# Side-chain replacements in a minibinder for a DUF2508 protein

The target was a DUF2508 domain-containing protein from Bacillota.

Target sequence: MENALSTYIGKLTGRFSGIKNSIKSEDTGRESQEMLECVQKAMTEWCEAEKFFENVSEPELVDYAIFRIEACKKRYMYLLKKAKDMGIKVDL

Starting binder sequence: MAFDDDDDDDDDDLLDELETMAAARSAKDDVFRDRLREARDLARAGDPAGERLFEAVVREYRRQFRRSRRAFRRLLRRAR

Predicted starting complex, target first:
Amino acid sequence: MENALSTYIGKLTGRFSGIKNSIKSEDTGRESQEMLECVQKAMTEWCEAEKFFENVSEPELVDYAIFRIEACKKRYMYLLKKAKDMGIKVDL
Amino acid sequence: MAFDDDDDDDDDDLLDELETMAAARSAKDDVFRDRLREARDLARAGDPAGERLFEAVVREYRRQFRRSRRAFRRLLRRAR
Repeated sequence: MENALSTYIGKLTGRFSGIKNSIKSEDTGRESQEMLECVQKAMTEWCEAEKFFENVSEPELVDYAIFRIEACKKRYMYLLKKAKDMGIKVDL
Repeated sequence: MAFDDDDDDDDDDLLDELETMAAARSAKDDVFRDRLREARDLARAGDPAGERLFEAVVREYRRQFRRSRRAFRRLLRRAR
């Protein structure tokens, strides 16, 4: 974890823990927590893919790095959609 | 008079905002990815314009990362 974005991702984890405390059903609360942890992991992996791209100099490896970023972003977007479909909300 | 003094932020949810930011980023990334592929094809065909285009697109893509990262940071500050 290198920059302010990584620090803010850590704060997001704290917000997700607060949501867990608001959910009364054990099964629903556990599923929501697991989903939010997956979202956090995906955010971290996306950030790492961007850092990998910033350190790449070989042209063919740049192409790979861009595809890696896209894959991480698509997984992140999928998990966000799934969390919303489960009814999970995190107030601003 | 101002029935509309309220913003569209009545339903502000962090997950909704994150999804909106990711979707906007994804649309721009598709364009950049296609342009990188085009530049690489030109370079492999021996066209000197290919290398210059590749470097220009990489520079623009990096600038987009900074914009996106700044917007993300602002959103997380609101969520505190």

All structures and effects on binding described here were computed by a prediction model, not measured in a laboratory.

## Candidate 1: Position 76

Changing the binder's leucine 76 to tyrosine gave a predicted loss against the starting design, which remained the incumbent. In the binder's third helix, Leu76 had rested against the target's Tyr8, whereas tyrosine only grazed the target's Met43. New contacts appeared elsewhere, but the larger ring probably fitted this spot less well.

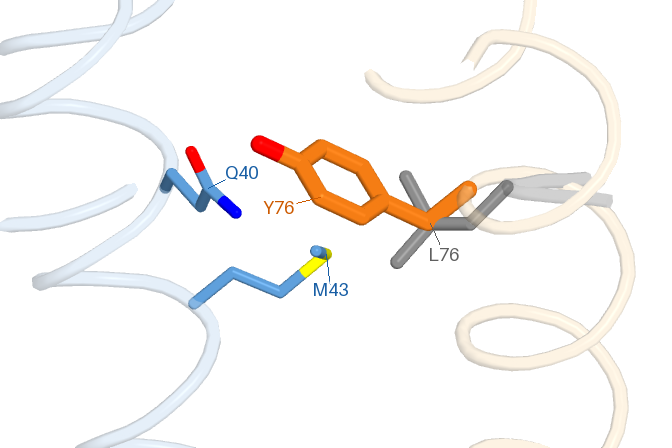
Binder leucine 76 to tyrosine, with the old side chain overlaid in gray, the new one in orange and the target's Gln40 and Met43 in blue. Only one of the repeated predictions is pictured each time, with dashes for its possible hydrogen bonds; some don't hold up in repeat predictions, and the text doesn't count them.

## Candidate 2: Position 18

With leucine 18 to tyrosine, the binder ranked far worse. Leu18, in the second helix, had made a hydrophobic contact with the target's Leu80, and the model could not reliably place the variant. A rigid ring with a polar tip may have been too much for this space.

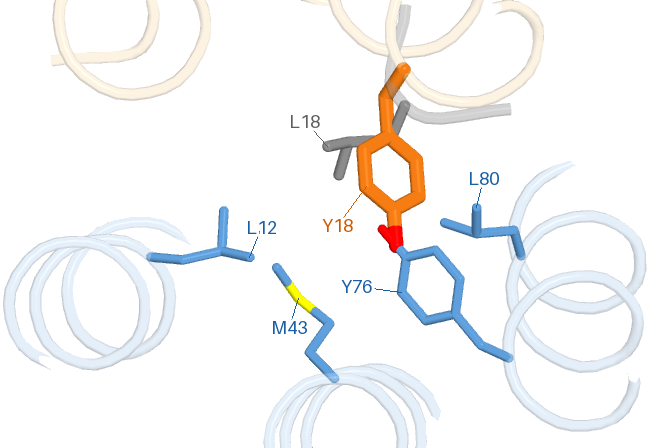
Binder leucine 18 to tyrosine, laid onto the earlier pose with the target's Leu12, Met43, Tyr76 and Leu80.

## Candidate 3: Position 13

Aspartate 13 to leucine produced a large predicted loss. From the loop before the binder's second helix, Asp13 had touched the target's Lys89 and hydrogen-bonded to the backbone of its Val90. No dependable pose emerged with leucine, suggesting that this loop needed a polar side chain.

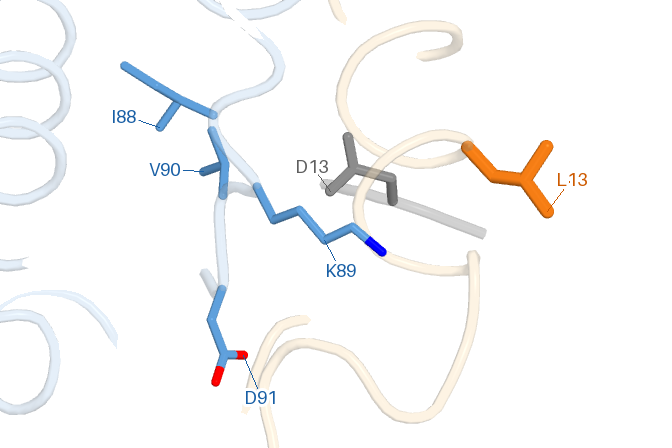
Binder aspartate 13 to leucine, with the target's Ile88, Lys89, Val90 and Asp91.

## Candidate 4: Positions 17, 61, 77 and 79

Combining glutamate 17 to aspartate, tyrosine 61 to serine, arginine 77 to alanine and alanine 79 to glycine made the binder far less likely to bind, by the model. The pose moved. Serine lost the contacts that the binder's Tyr61 had made with the target's Phe53 and Ile66, and glycine lost Ala79's contact with the target's Leu92. Positions 17 and 77 touched little before or after. Reduced hydrophobic contact was a plausible cause, though no single replacement could be blamed.

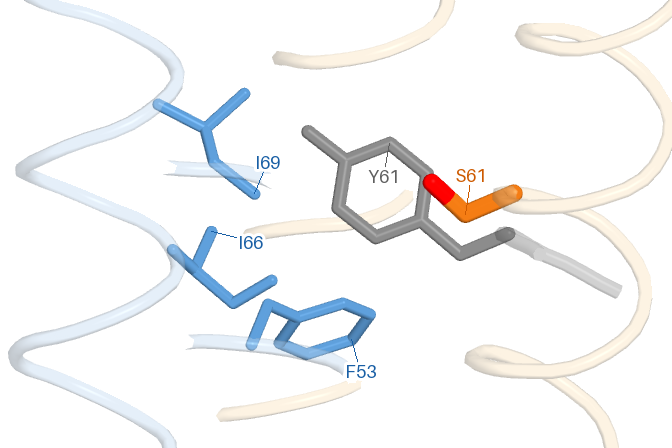
Binder tyrosine 61 to serine, with the target's Phe53, Ile66 and Ile69.

## Candidate 5: Positions 19, 22, 54 and 61

Glutamate 19 to leucine, alanine 22 to proline, phenylalanine 54 to tyrosine and tyrosine 61 to tryptophan together ranked far worse. The model found no convincing arrangement. In the incumbent, Glu19 had formed a salt bridge with the target's Lys84, Ala22 had sat against its Tyr76 and Met77, and the two aromatic residues had covered its Val62, Phe53 and Ile66. Proline disrupts helices, making it a natural but unproven suspect.

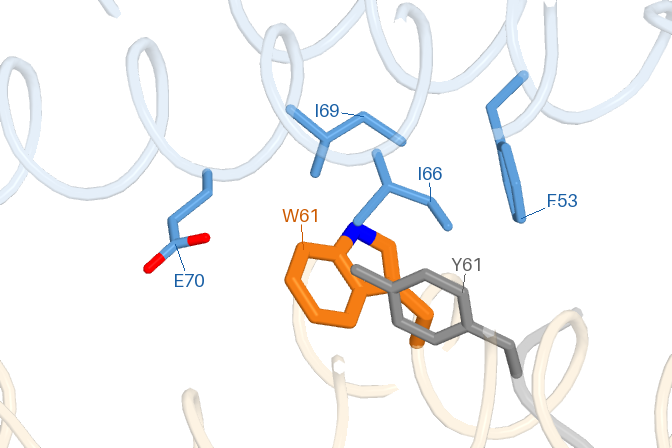
Binder tyrosine 61 to tryptophan, with the target's Phe53, Ile66, Ile69 and Glu70.

## Candidate 6: Position 14

A large predicted loss followed leucine 14 to tyrosine. At the start of the second helix, Leu14 had nestled among the target's Leu12, Val90 and Leu92, with a backbone hydrogen bond to Val90. Tyrosine kept that bond but traded the target's Leu12 for its Leu36. The pose shifted and the binder's Leu76 left the target's Tyr8, so the ring may have fitted only by displacing the binder.

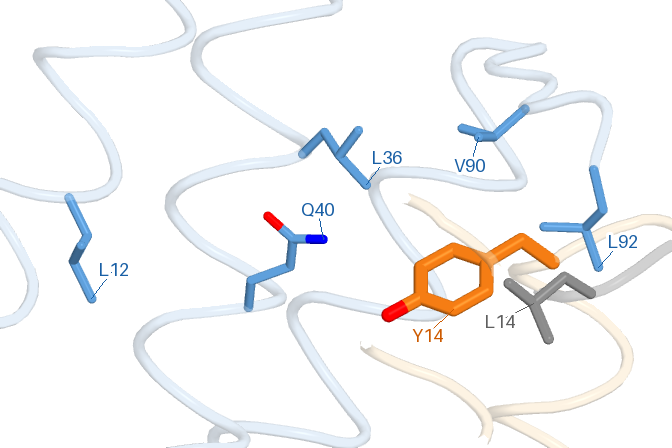
Binder leucine 14 to tyrosine, with the target's Leu12, Leu36, Gln40, Val90 and Leu92.

## Candidate 7: Position 14

Leucine 14 to valine also ranked far worse, and the binder's placement became uncertain. Valine is hydrophobic, but it is shorter and branches next to the backbone. With both a larger and a smaller residue faring badly, the site beside the target's Val90 and Leu92 appeared to favor leucine's particular shape.

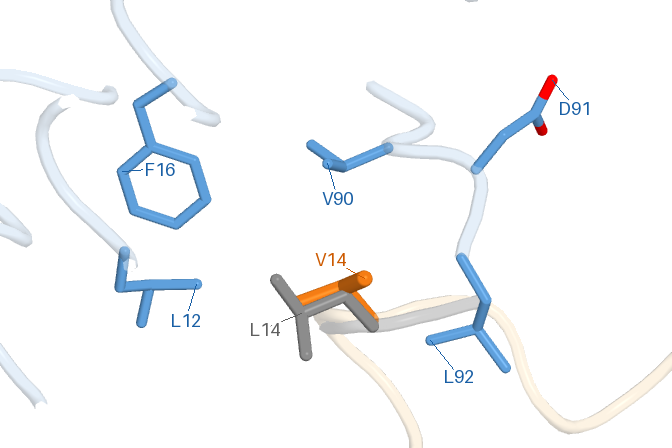
Binder leucine 14 to valine, with the target's Leu12, Phe16, Val90, Asp91 and Leu92.

## Candidate 8: Position 17

Glutamate 17 to glutamine brought a predicted gain and became the incumbent. Both side chains merely brushed the target's Leu92, so direct contact did not explain the result. Elsewhere, the binder's Leu18 reached the target's Met43 and its Phe72 reached the target's Trp46, although its Arg33 drew near the like-charged target Lys73. Removing a charge from this very acidic stretch of the binder may have helped it settle.

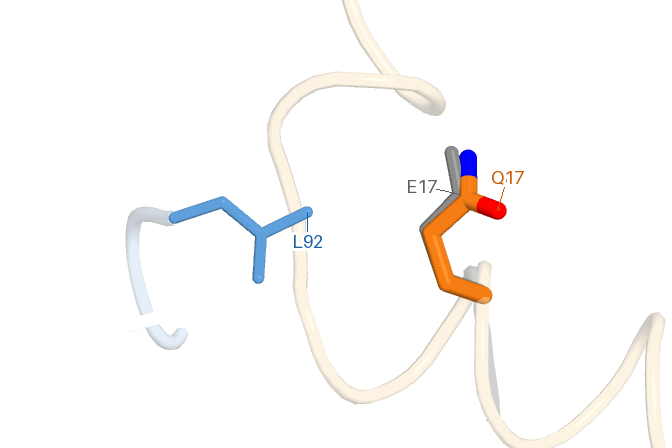
Binder glutamate 17 to glutamine, with the target's Leu92.

## Candidate 9: Position 19

On its own, glutamate 19 to leucine left the binder less likely to bind, by the model. Leucine touched the target's Met77, Leu80, Lys81 and Lys84, but could not reproduce glutamate's salt bridge to Lys84. The binder's Arg25 also came away from the target's Trp46. Charge pairing seemed to be worth more here than broader hydrophobic contact.

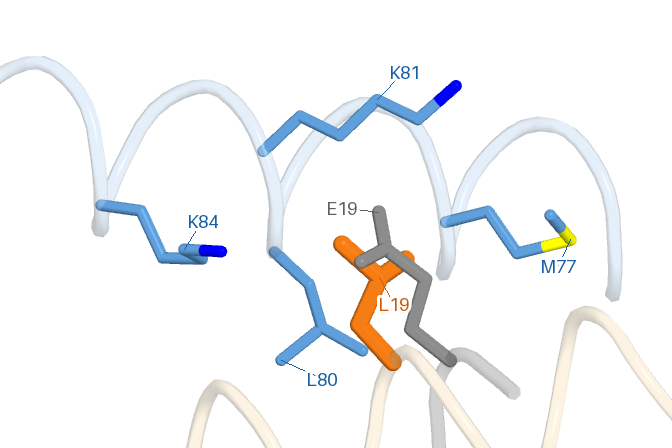
Binder glutamate 19 to leucine, with the target's Met77, Leu80, Lys81 and Lys84.

## Candidate 10: Positions 16, 22, 40 and 75

The set of aspartate 16 to glutamate, alanine 22 to tryptophan, arginine 40 to tyrosine and leucine 75 to methionine ranked far worse. It yielded no trustworthy pose. The binder's Asp16 and Arg40 had paired with the target's Lys84 and Asp63, respectively, and its Leu75 had touched the target's Leu92. Tyrosine removed a pairing charge, and tryptophan may have crowded the target's Tyr76 and Met77, but these effects could not be separated.

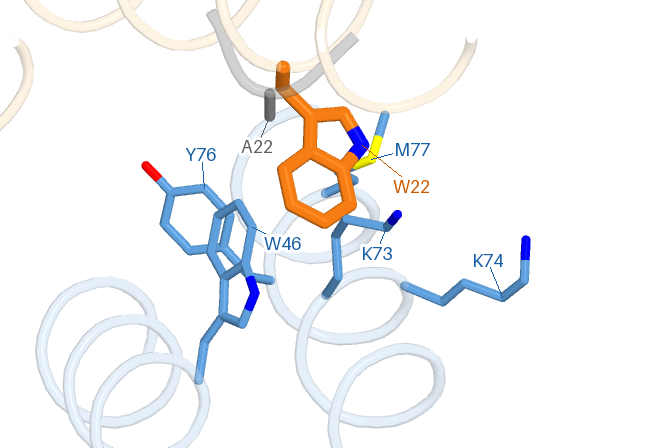
Binder alanine 22 to tryptophan, laid onto the earlier pose with the target's Trp46, Lys73, Lys74, Tyr76 and Met77.

## Candidate 11: Position 65

Phenylalanine 65 to serine ranked about level with the incumbent and was not kept. The ring, in the third helix, had lain against the target's Glu50, Phe53 and Ile69. Serine instead hydrogen-bonded to Glu50, while the binder's Arg69 lost its salt bridge to that residue. Despite its contacts, the ring appeared dispensable.

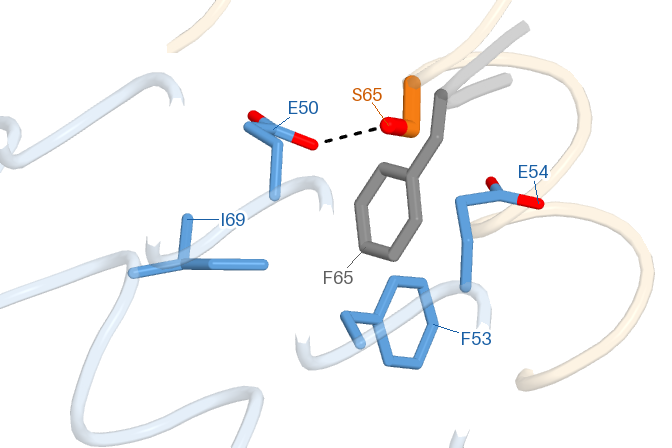
Binder phenylalanine 65 to serine, with the target's Glu50, Phe53, Glu54 and Ile69.

## Candidate 12: Positions 13, 18, 22 and 40

Together, aspartate 13 to asparagine, leucine 18 to valine, alanine 22 to glutamine and arginine 40 to phenylalanine caused a large predicted loss. The model could not settle on a binding mode. The replacements removed the charges facing the target's Lys89 and Asp63, shortened the side chain against its Met43 and Leu80, and enlarged the one against its Tyr76 and Met77. Any of these could have contributed.

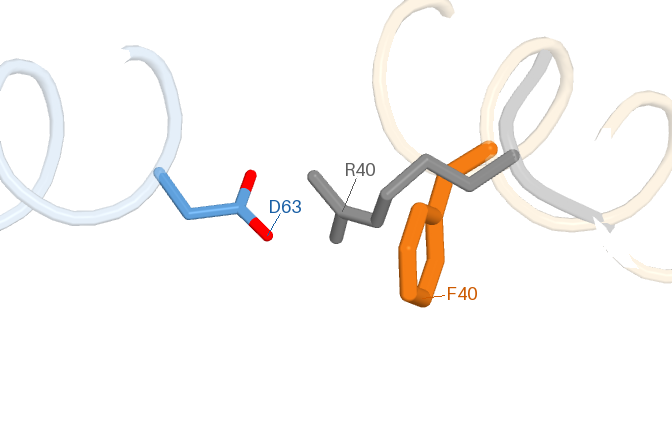
Binder arginine 40 to phenylalanine, laid onto the earlier pose with the target's Asp63.

## Candidate 13: Position 65

Phenylalanine 65 to alanine ranked better and took over as the incumbent, carrying Gln17 with it. Alanine gave up the ring's contacts and only skimmed the target's Glu50. Meanwhile, the binder's Arg66 gained a salt bridge to the target's Glu54 and its Arg73 met the target's Tyr8, though its Leu36 left the target's Ile66. A small residue may have let the helix reseat, and alanine's stronger preference for helices could explain its advantage over serine.

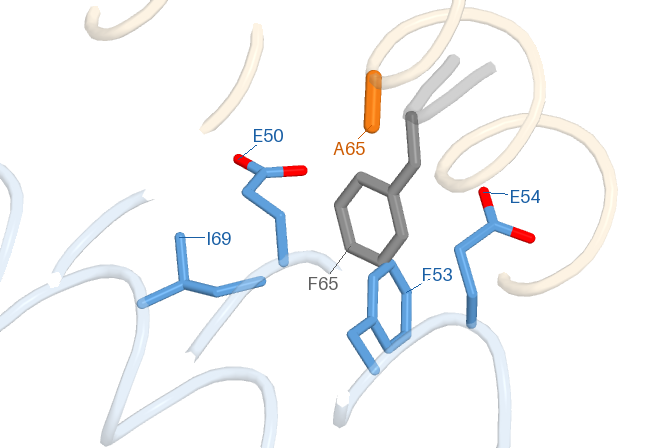
Binder phenylalanine 65 to alanine, with the target's Glu50, Phe53, Glu54 and Ile69.

## Candidate 14: Positions 61, 72, 73 and 76

Tyrosine 61 to leucine, phenylalanine 72 to methionine, arginine 73 to alanine and leucine 76 to valine made essentially no predicted difference, so the incumbent stayed. The binder's Leu61 still covered the target's Phe53 and Ile66, and its Met72 added the target's Leu5 and Met43 to the existing Trp46 contact. Its Ala73 and Val76 both stayed against the target's Tyr8, although valine no longer reached the target's Leu12. This face of the third helix seemed tolerant of different nonpolar shapes, unless gains and losses cancelled.

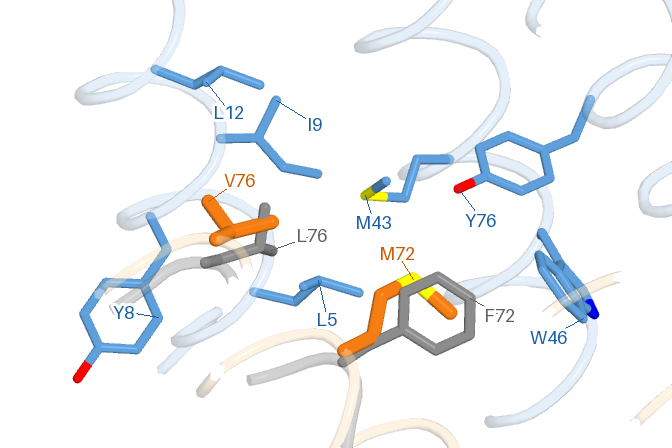
Binder phenylalanine 72 to methionine and leucine 76 to valine, with the target's Leu5, Tyr8, Ile9, Leu12, Met43, Trp46 and Tyr76.

## Candidate 15: Positions 12, 14, 36 and 66

With aspartate 12 to glutamine, leucine 14 to tyrosine, leucine 36 to glutamate and arginine 66 to lysine, the binder was far less likely to bind, by the model. In an altered pose, its residues 12, 13 and 14 lost their hydrogen bonds to the target's Leu92 and Val90. Its Glu36 sat near the similarly charged target Asp63, while its Lys66 preserved the salt bridge to the target's Glu54. Tyr14 had already fared badly alone and was a likely contributor.

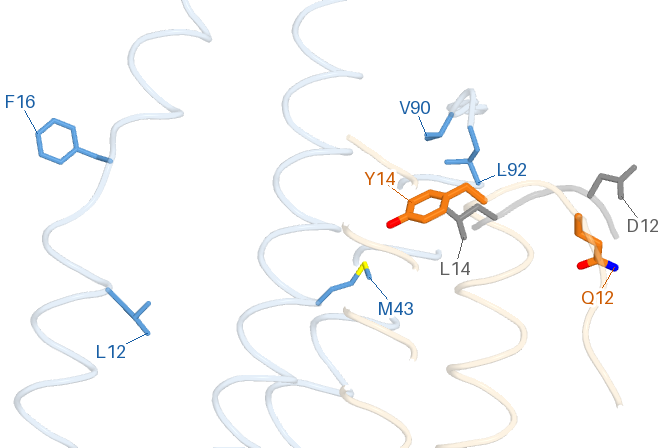
Binder leucine 14 to tyrosine and aspartate 12 to glutamine, with the target's Leu12, Phe16, Met43, Val90 and Leu92.

## Candidate 16: Position 12

Aspartate 12 to asparagine left the ranking much the same and was not adopted. At the end of the first helix, both residues hydrogen-bonded to the target's Leu92 backbone to backbone. Such a bond does not involve the side chain, which probably explains why this similarly sized residue was tolerated.

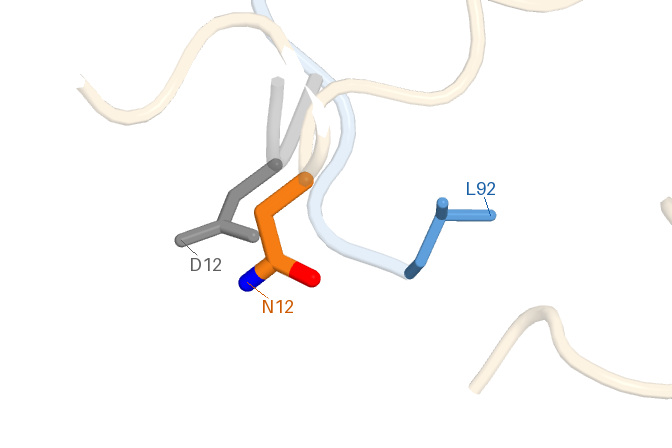
Binder aspartate 12 to asparagine, with the target's Leu92.

## Candidate 17: Positions 26, 28, 61 and 72

Serine 26 to aspartate, lysine 28 to serine, tyrosine 61 to tryptophan and phenylalanine 72 to glutamine delivered a predicted gain, making this the new incumbent. The binder's Asp26 kept serine's contacts with the target's Lys73 and Met77 and added salt bridges to Lys73 and Lys74, despite lying near the target's Glu70. Its Trp61 maintained contact with the target's Phe53 and Ile66, Gln72 touched the target's Met43 instead of Trp46, and position 28 stayed out of the interface. The new charge pairing offered an appealing explanation, but the gain belonged to the set.

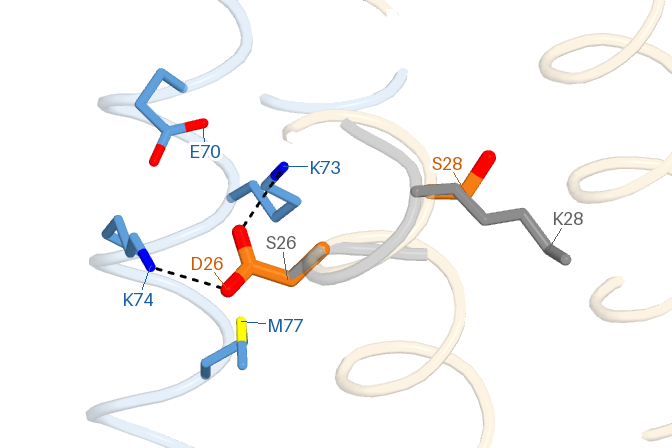
Binder serine 26 to aspartate and lysine 28 to serine, with the target's Glu70, Lys73, Lys74 and Met77.

## What the predictions favored

Candidate 17 was the best design overall, ranking far better than the start with a confidently predicted interface. It carried Gln17, Asp26, Ser28, Trp61, Ala65 and Gln72.

Final binder sequence: MAFDDDDDDDDDDLLDQLETMAAARDASDDVFRDRLREARDLARAGDPAGERLFEAVVREWRRQARRSRRAQRRLLRRAR

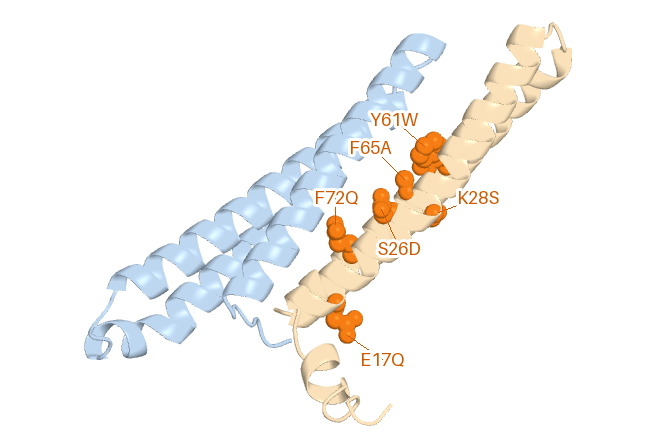
The final complex, with the target in pale blue, the binder in pale orange and side chains that differ from the start as orange spheres.

The predictions favored a close fit to the target's C-terminal tail, with backbone hydrogen bonds from binder residues 12 and 14, aspartate at 13 and leucine at 14. Along the second helix, they favored leucine at 18 against the target's Met43 and Leu80, and neutral glutamine at 17. Alanine at 22 seemed safest, although it was only changed in combinations.

Complementary charges lined this hydrophobic core. The binder's Asp16 and Glu19 paired with the target's Lys84, and its Asp26 and Asp29 with the target's Lys73. Binder arginines at 25, 33, 40, 66 and 69 met the target's acidic Glu50, Glu54, Asp63 and Glu70.

The third helix appeared more forgiving. The modelled preference was for a sizeable hydrophobic residue at 61 over the target's Phe53 and Ile66, alanine at 65 and an aliphatic residue at 76. The predictions argued against tyrosine at 14, 18 or 76, valine at 14, and leucine in place of the acidic residues at 13 and 19.